# A minibinder against a YfiT family bacillithiol transferase

A tryptophan beside a cluster of histidines marked the binding site on the target, a YfiT family bacillithiol transferase from Alicyclobacillus. Loops bearing charged and nonpolar side chains surrounded it. All structures here were computed, and every statement about binding came from a prediction rather than a measurement.

Target sequence: MDKLRYPIGKVYEIQDKVTPEQKERWIGDIAASPSKLRQAINGLSPEQLDTPYRPDGWTVRQVVHHLAEGQMVAYTRFKFALTENNPVVAIQQEDLWAGLPDYQDVPIEDALALFQLIQGRLVTLLQGLKPEDFQRAYVHPVSGTWTLENAVGLIAWHGRHHTAQITSLRERMGW

Starting binder, 64 residues: MTLREKYEDLERKGIGNLKALKIILEFKERGADGDSLDIMTESYLRRVENKSKEVREFLEEVLQ

Predicted structure:
Amino acid sequence: MDKLRYPIGKVYEIQDKVTPEQKERWIGDIAASPSKLRQAINGLSPEQLDTPYRPDGWTVRQVVHHLAEGQMVAYTRFKFALTENNPVVAIQQEDLWAGLPDYQDVPIEDALALFQLIQGRLVTLLQGLKPEDFQRAYVHPVSGTWTLENAVGLIAWHGRHHTAQITSLRERMGW
Amino acid sequence: MTLREKYEDLERKGIGNLKALKIILEFKERGADGDSLDIMTESYLRRVENKSKEVREFLEEVLQ
Repeated sequence: MDKLRYPIGKVYEIQDKVTPEQKERWIGDIAASPSKLRQAINGLSPEQLDTPYRPDGWTVRQVVHHLAEGQMVAYTRFKFALTENNPVVAIQQEDLWAGLPDYQDVPIEDALALFQLIQGRLVTLLQGLKPEDFQRAYVHPVSGTWTLENAVGLIAWHGRHHTAQITSLRERMGW
Repeated sequence: MTLREKYEDLERKGIGNLKALKIILEFKERGADGDSLDIMTESYLRRVENKSKEVREFLEEVLQ
């Protein structure tokens, strides 16, 4: 396993059952993720932000934009799953999206603000759901059915994963 | 056999969810840096009922 790309280990694994305690920890991770991300990039120069976190990988700037953009996608998937019956969601071409002009032209501060607002909005939504709502699901055309309780785990992992790519780079570079 | 040749063999035999396997192959060939490739591949590997040996081997190679 490439430790530069996966500093906290392998991707989230769908679980047959998610305990209430796991879900509460994950909601807490989601709530904390904006401040963790801000801490991870605090004090980096523009040159440091444009440094790939690994050879041929995304720059720190691209990772931050991806987190914000990815959470907009994740948030809308929750809304579809809560209001439709097993809706099929679109495949995110994240590597192609990261090459578009807004990743370079939009200030990183705007991406951080977006990430904070969308994560906060998601936490508010999750806290208002009934226990049975977390058994609702969406269908990814490739990875299959995702219950919302598993989607919470994925979102929590995703924030920790990409933040760790940045902090791992800082440790290696002595930043 | 290359990963693409393995996919083409699966396609000829009609084995697996060919649309999903093609998407995974294309992400791998592009050198996708995001996490979607591994999530799609791991989830398919773990959850898909049709876990033929050939499909499993293909997906395991994608994860390398």

The binder met the site with helix 2, helix 3 and the loop between them, placing the start of helix 3 against that tryptophan, target Trp157. Each candidate was made by changing the current lead, the best binder up to that point.

## The loop and the start of helix 3

Modeling suggested that, upon p.Asp35Pro, the binder gained affinity for the target. Asp35 had rested on target Trp157 and made a backbone hydrogen bond to target Glu94, but their two negative charges lay close together. Proline gave up the hydrogen bond, kept the tryptophan contact and removed the repulsion. Because proline also suits the first turn of a helix, both charge relief and a stiffer backbone may have helped. This candidate became the current lead.

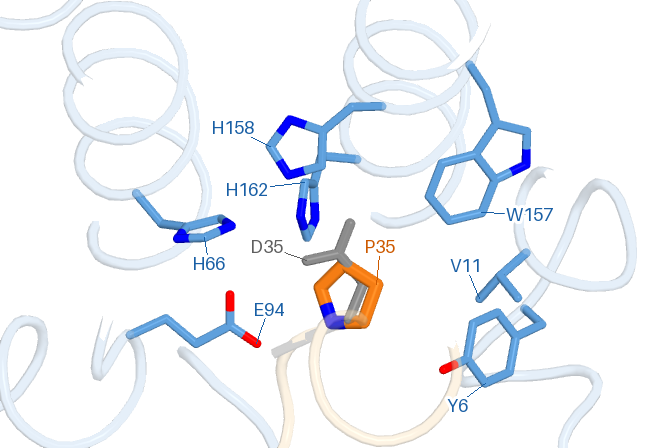
The p.Asp35Pro change near target Glu94 and Trp157, with the old side chain gray, the new one orange and target residues blue. These views use one predicted model apiece and draw its polar contacts as dashes; the description keeps to bonds found in a majority of the models.

For the p.Asp38Lys variant, the predicted strength of binding shrank sharply. Asp38 had hydrogen-bonded to target Tyr6 and lain against it and target Val11, whereas the variant could not be placed reliably. Reversing the charge near target Arg5 was a plausible cause.

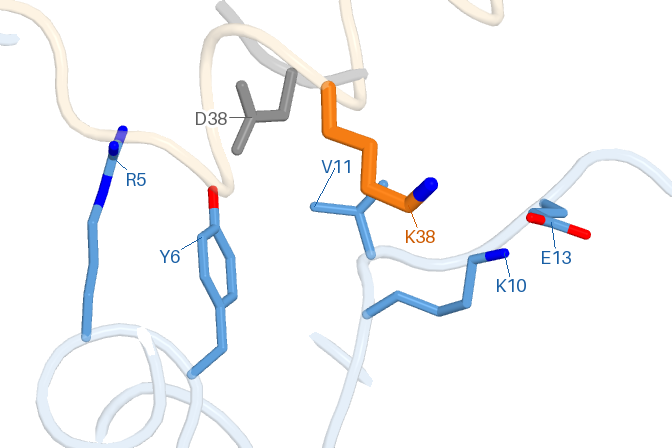
The p.Asp38Lys change, overlaid on the earlier pose, with target Arg5, Tyr6 and Val11.

The pair p.Ala32Asn/p.Pro35Leu appeared detrimental to modeled binding. Binder Asn32 added a hydrogen bond to target Asp95, and Leu35 regained the backbone bond to target Glu94 while reaching past Trp157 to His158 and His161. However, binder Asp33 lost its backbone bond to target Arg5. The new contacts may have come at the cost of loop fit, though neither change could be blamed separately.

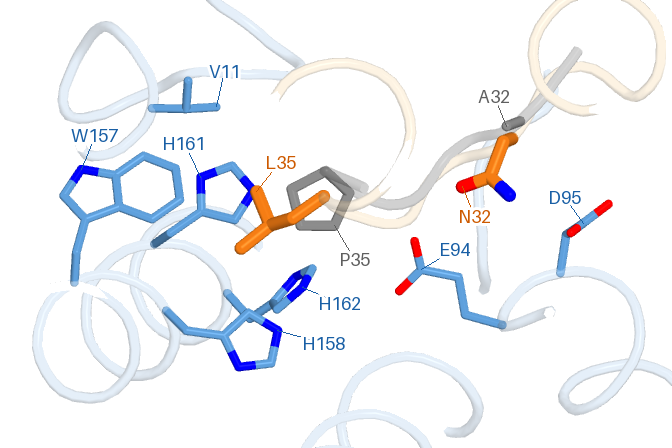
The p.Ala32Asn/p.Pro35Leu changes with target Glu94, Asp95, Trp157, His158 and His161.

Introducing p.Asp33Glu/p.Glu49Lys left the design a stronger predicted binder. The longer Glu33 preserved the salt bridge to target Arg54 and the hydrogen bonds to target Arg5 and Tyr53, but lost the bond to the backbone of target Trp58. Binder position 49 had no lasting contact before or after, so the contacts did not explain the gain. Both changes were carried forward.

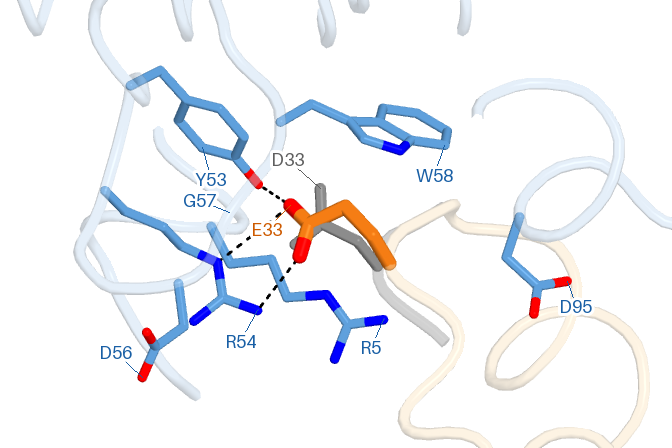
The p.Asp33Glu change among target Arg5, Tyr53, Arg54 and Trp58.

## The arginines of helices 2 and 3

Judged against the current lead, the p.Arg47Met variant's computed hold on the target was far looser. Arg47 had hydrogen-bonded to the backbone of target Val142 and Ser143. Methionine is long and flexible but cannot donate such bonds, which probably explained why no convincing complex emerged.

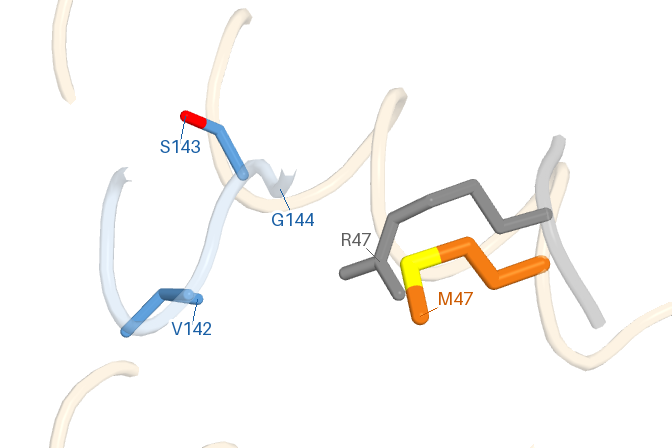
The p.Arg47Met change, overlaid on the earlier pose, beside target Val142, Ser143 and Gly144.

Modeling suggested that, with p.Arg30Leu/p.Asp38Tyr, the binder lost much of its affinity. Arg30 had engaged the target through a hydrogen bond to Gln93, a salt bridge to Asp95 and packing against Leu96. Leucine could offer only packing, while tyrosine put a bulky ring where a small acid had bonded to target Tyr6. The binder's placement became uncertain, and either change could have been responsible.

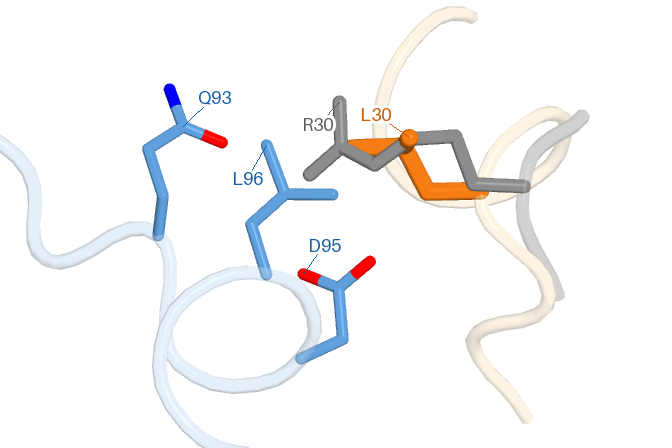
The p.Arg30Leu change, overlaid on the earlier pose, with target Gln93, Asp95 and Leu96.

For p.Arg47Phe, the expected strength of binding fell steeply. No dependable bound arrangement was found. Like methionine, phenylalanine had no side-chain donor for the backbone of target Val142 and Ser143, suggesting that nonpolar bulk could not replace arginine's hydrogen bonds.

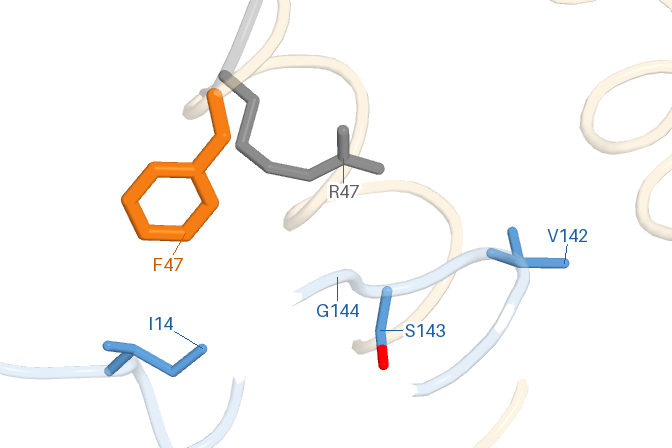
The p.Arg47Phe change, overlaid on the earlier pose, near target Ile14, Val142 and Ser143.

The combination p.Arg30Met/p.Asp38Glu/p.Met40Phe appeared highly detrimental to predicted binding. It removed the charge paired with target Asp95, lengthened the acid facing target Tyr6, and set a rigid ring where flexible Met40 had fitted against target His140 and Val142. The model gave no trustworthy complex, and the effects could not be separated.

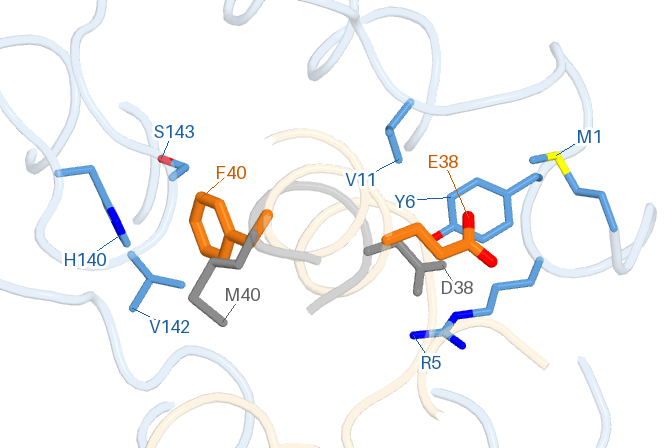
The p.Asp38Glu/p.Met40Phe changes, overlaid on the earlier pose, with target Arg5, Tyr6, His140 and Val142.

## The nonpolar contacts

On its own, p.Pro35Leu left the design a much weaker binder in the prediction. Leucine again touched target His158 and His161 as well as Trp157, and restored the backbone bond to target Glu94. Binder Asp38 even gained a salt bridge to target Arg5, and binder Ile39 reached target Leu154. These added contacts did not account for the loss; proline's constraint on the backbone may have mattered more.

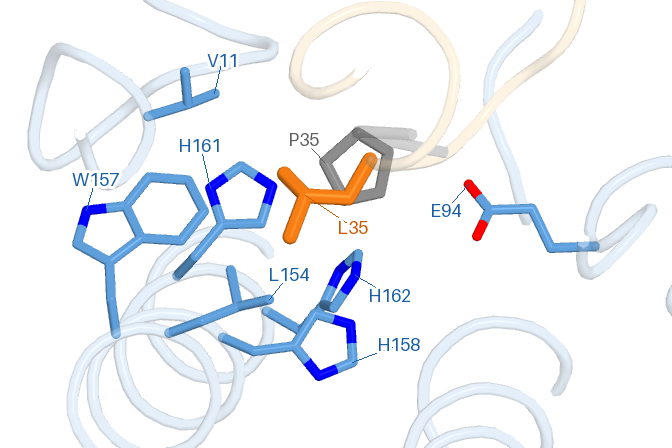
The p.Pro35Leu change with target Glu94, Leu154, Trp157, His158 and His161.

Compared with the current lead, p.Phe27Ala/p.Gly34Leu/p.Ile39Met had a much looser modeled hold. Phe27 had covered target Ile91 and Gln93, Gly34 had bonded through its backbone to target Arg5, and Ile39 had sat against target Val11 and Trp146. The variant had no well-defined position on the target. Removing the ring, crowding the loop or reshaping the helix 3 surface could each have contributed.

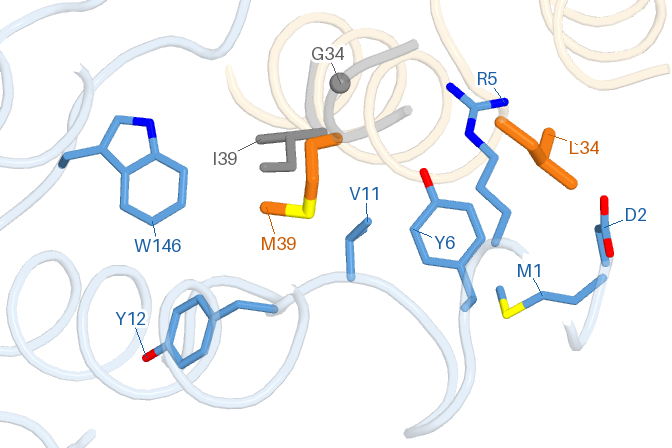
The p.Gly34Leu/p.Ile39Met changes, overlaid on the earlier pose, with target Arg5, Val11 and Trp146.

Calculations suggested that, upon p.Ile23Val/p.Ile24Ala/p.Phe27Asn, the binder lost a great deal of affinity. Val23 kept target Val142 but no longer reached Ile91, Ala24 lost steady contact with the target, and Asn27 only grazed target Gln93. The binder's loop gained backbone bonds to target Asp95, while binder Arg30 lost its salt bridge to that residue. Together, the smaller side chains probably stripped too much nonpolar surface from helix 2.

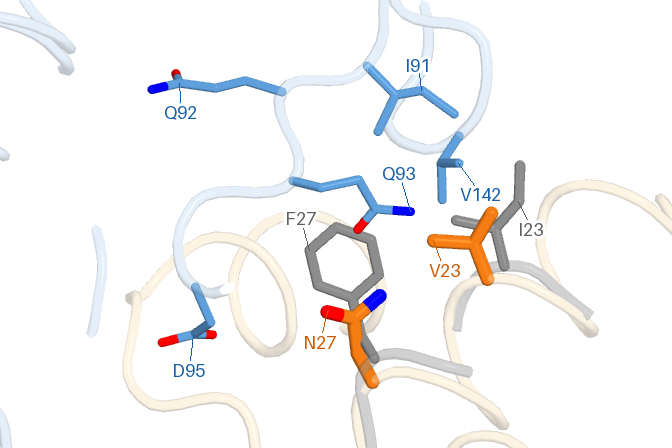
The p.Ile23Val/p.Phe27Asn changes facing target Ile91, Gln93 and Val142.

## The far end of helix 3

For the p.Gly34Arg/p.Arg46Ala/p.Arg47His variant, computed binding strength dropped greatly. Arg46 had only brushed target Glu13 and Ile14, whereas Gly34 and Arg47 had both made hydrogen bonds. The new Arg34 may have repelled target Arg5, and histidine may have been too short to reach the backbone of target Val142 and Ser143. With no reliable complex, the cause remained unassigned.

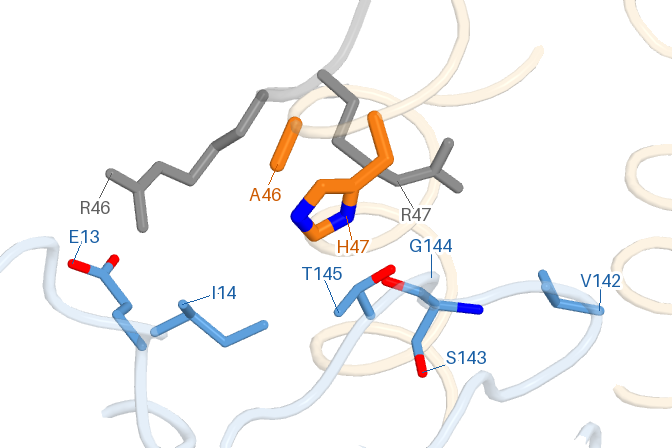
The p.Arg46Ala/p.Arg47His changes, overlaid on the earlier pose, with target Glu13, Ile14, Val142 and Ser143.

The single change p.Ser43Tyr appeared very harmful to modeled binding. The small Ser43 had nestled against target Ser143, and with tyrosine the binder found no convincing placement. There was probably too little room for a ring where helix 3 passed this target loop.

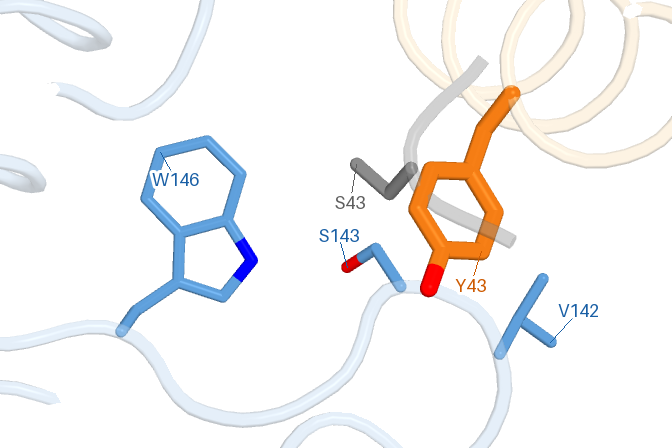
The p.Ser43Tyr change beside target Val142, Ser143 and Trp146.

The pair p.Ala32Val/p.Arg47Ala made for a far weaker predicted binder. Ala32 had touched target Asp95 and made a backbone bond to target Arg5. Valine added a branch there, while alanine at position 47 removed the donors for the target backbone. The bound arrangement was again uncertain. Given the earlier single changes at 47, losing arginine may have sufficed, though valine was not tested alone.

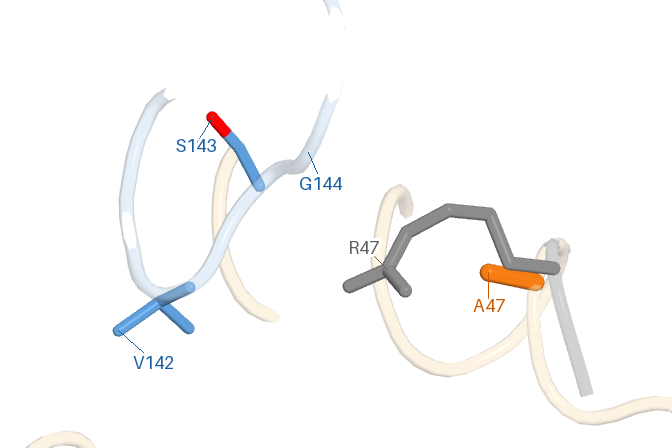
The p.Arg47Ala change, overlaid on the earlier pose, with target Val142, Ser143 and Gly144.

## The loop and its flanking helices

Against the current lead, the predicted grip of p.Ala20Leu/p.Pro35Val/p.Asp38Met was far looser. Leu20 still touched target Val142, and Val35, like leucine before it, added contacts with target Glu94, His158 and His161. Met38 lay against target Tyr6 and Val11 but lacked aspartate's hydrogen bond to the tyrosine. Losing the proline, the acid or both was a reasonable explanation.

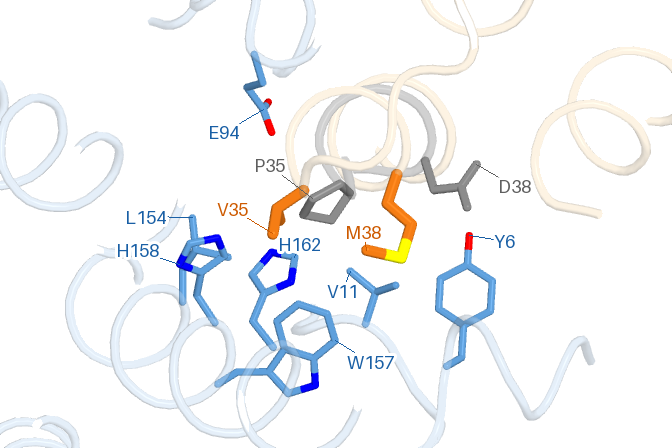
The p.Pro35Val/p.Asp38Met changes with target Tyr6, Val11, Glu94 and Trp157.

Modeling suggested that, upon p.Glu33Asp, the binder gained affinity. The shorter acid recovered the hydrogen bond to the backbone of target Trp58 while keeping its other partners, and binder Asp38 gained a salt bridge to target Arg5. Aspartate seemed to fit this polar niche more closely, and the candidate became the current lead. It differed from the earlier p.Asp35Pro lead only by Lys49, so the gain from p.Asp33Glu/p.Glu49Lys probably came from the lysine, perhaps through long-range electrostatics or an effect on the binder's fold.

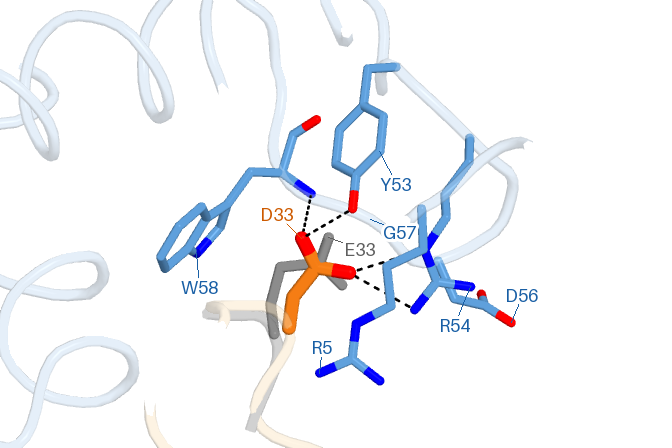
The p.Glu33Asp change among target Arg5, Tyr53, Arg54, Gly57 and Trp58.

For p.Ile23Thr/p.Glu42Val/p.Arg56Ala, the predicted strength of binding grew. Thr23 kept target Val142 but let go of Ile91. Val42 settled against target Val11 and Glu13, where glutamate had only skimmed Val11, and binder position 56 made no steady contact in either form. Binder Arg46 moved its salt bridge from target Glu13 to Asp16, and binder Asp33 lost its packing against target Trp58. Replacing an acid near target Glu13 with a compact nonpolar group may have helped, but no change was isolated. All three entered the current lead.

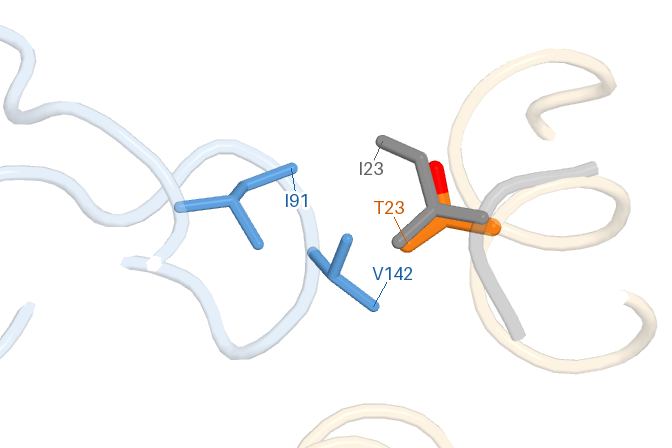
The p.Ile23Thr change with target Ile91 and Val142.

The pair p.Ile24Phe/p.Ala32Ile appeared strongly detrimental to computed binding. Phe24 stayed on target Val142 and Ile32 added contact with target Glu94, but binder Ala20 left target Val142, and binder Asp33 lost its bond to the target Trp58 backbone. The larger side chains may have shifted the binder enough to outweigh new packing elsewhere.

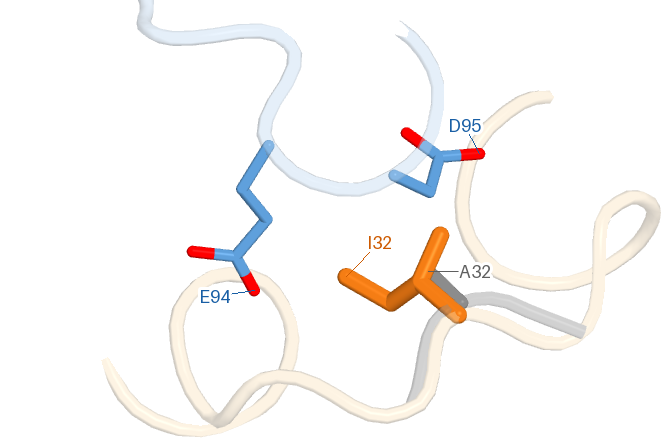
The p.Ala32Ile change beside target Glu94 and Asp95.

## The whole interface

The best design overall carried p.Ile23Thr/p.Asp35Pro/p.Glu42Val/p.Glu49Lys/p.Arg56Ala. It was predicted to bind far better than the starting design, with a confidently modeled interface.

Final binder: MTLREKYEDLERKGIGNLKALKTILEFKERGADGPSLDIMTVSYLRRVKNKSKEVAEFLEEVLQ

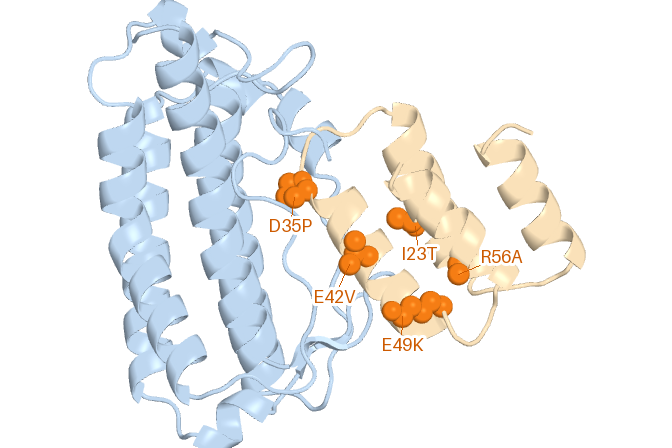
The final complex, with the target pale blue, the binder pale orange and side chains that differ from the start as orange spheres.

The predictions favored a compact binder loop leading into a proline. Asp33 was preferred to glutamate for engaging target Tyr53, Arg54 and Trp58, and Pro35 was preferred to aspartate or leucine against target Trp157. Binder Asp38 paired with target Arg5 and Tyr6, the small Ser43 fitted against target Ser143, and Arg47 supplied hydrogen bonds to the neighboring target backbone.

Evidence from grouped changes was less specific. It favored keeping binder Ala32 and Gly34 small, Arg30 opposite target Asp95, and nonpolar side chains at binder positions 24, 27, 39, 40 and 42 over target Val11, Ile91 and Val142. The predictions argued against a positive charge at binder position 38, a large ring at 43, a nonpolar residue at 47 and wholesale trimming of helix 2. They also discouraged added bulk in and beside the loop, where extra contacts repeatedly accompanied weaker predicted binding.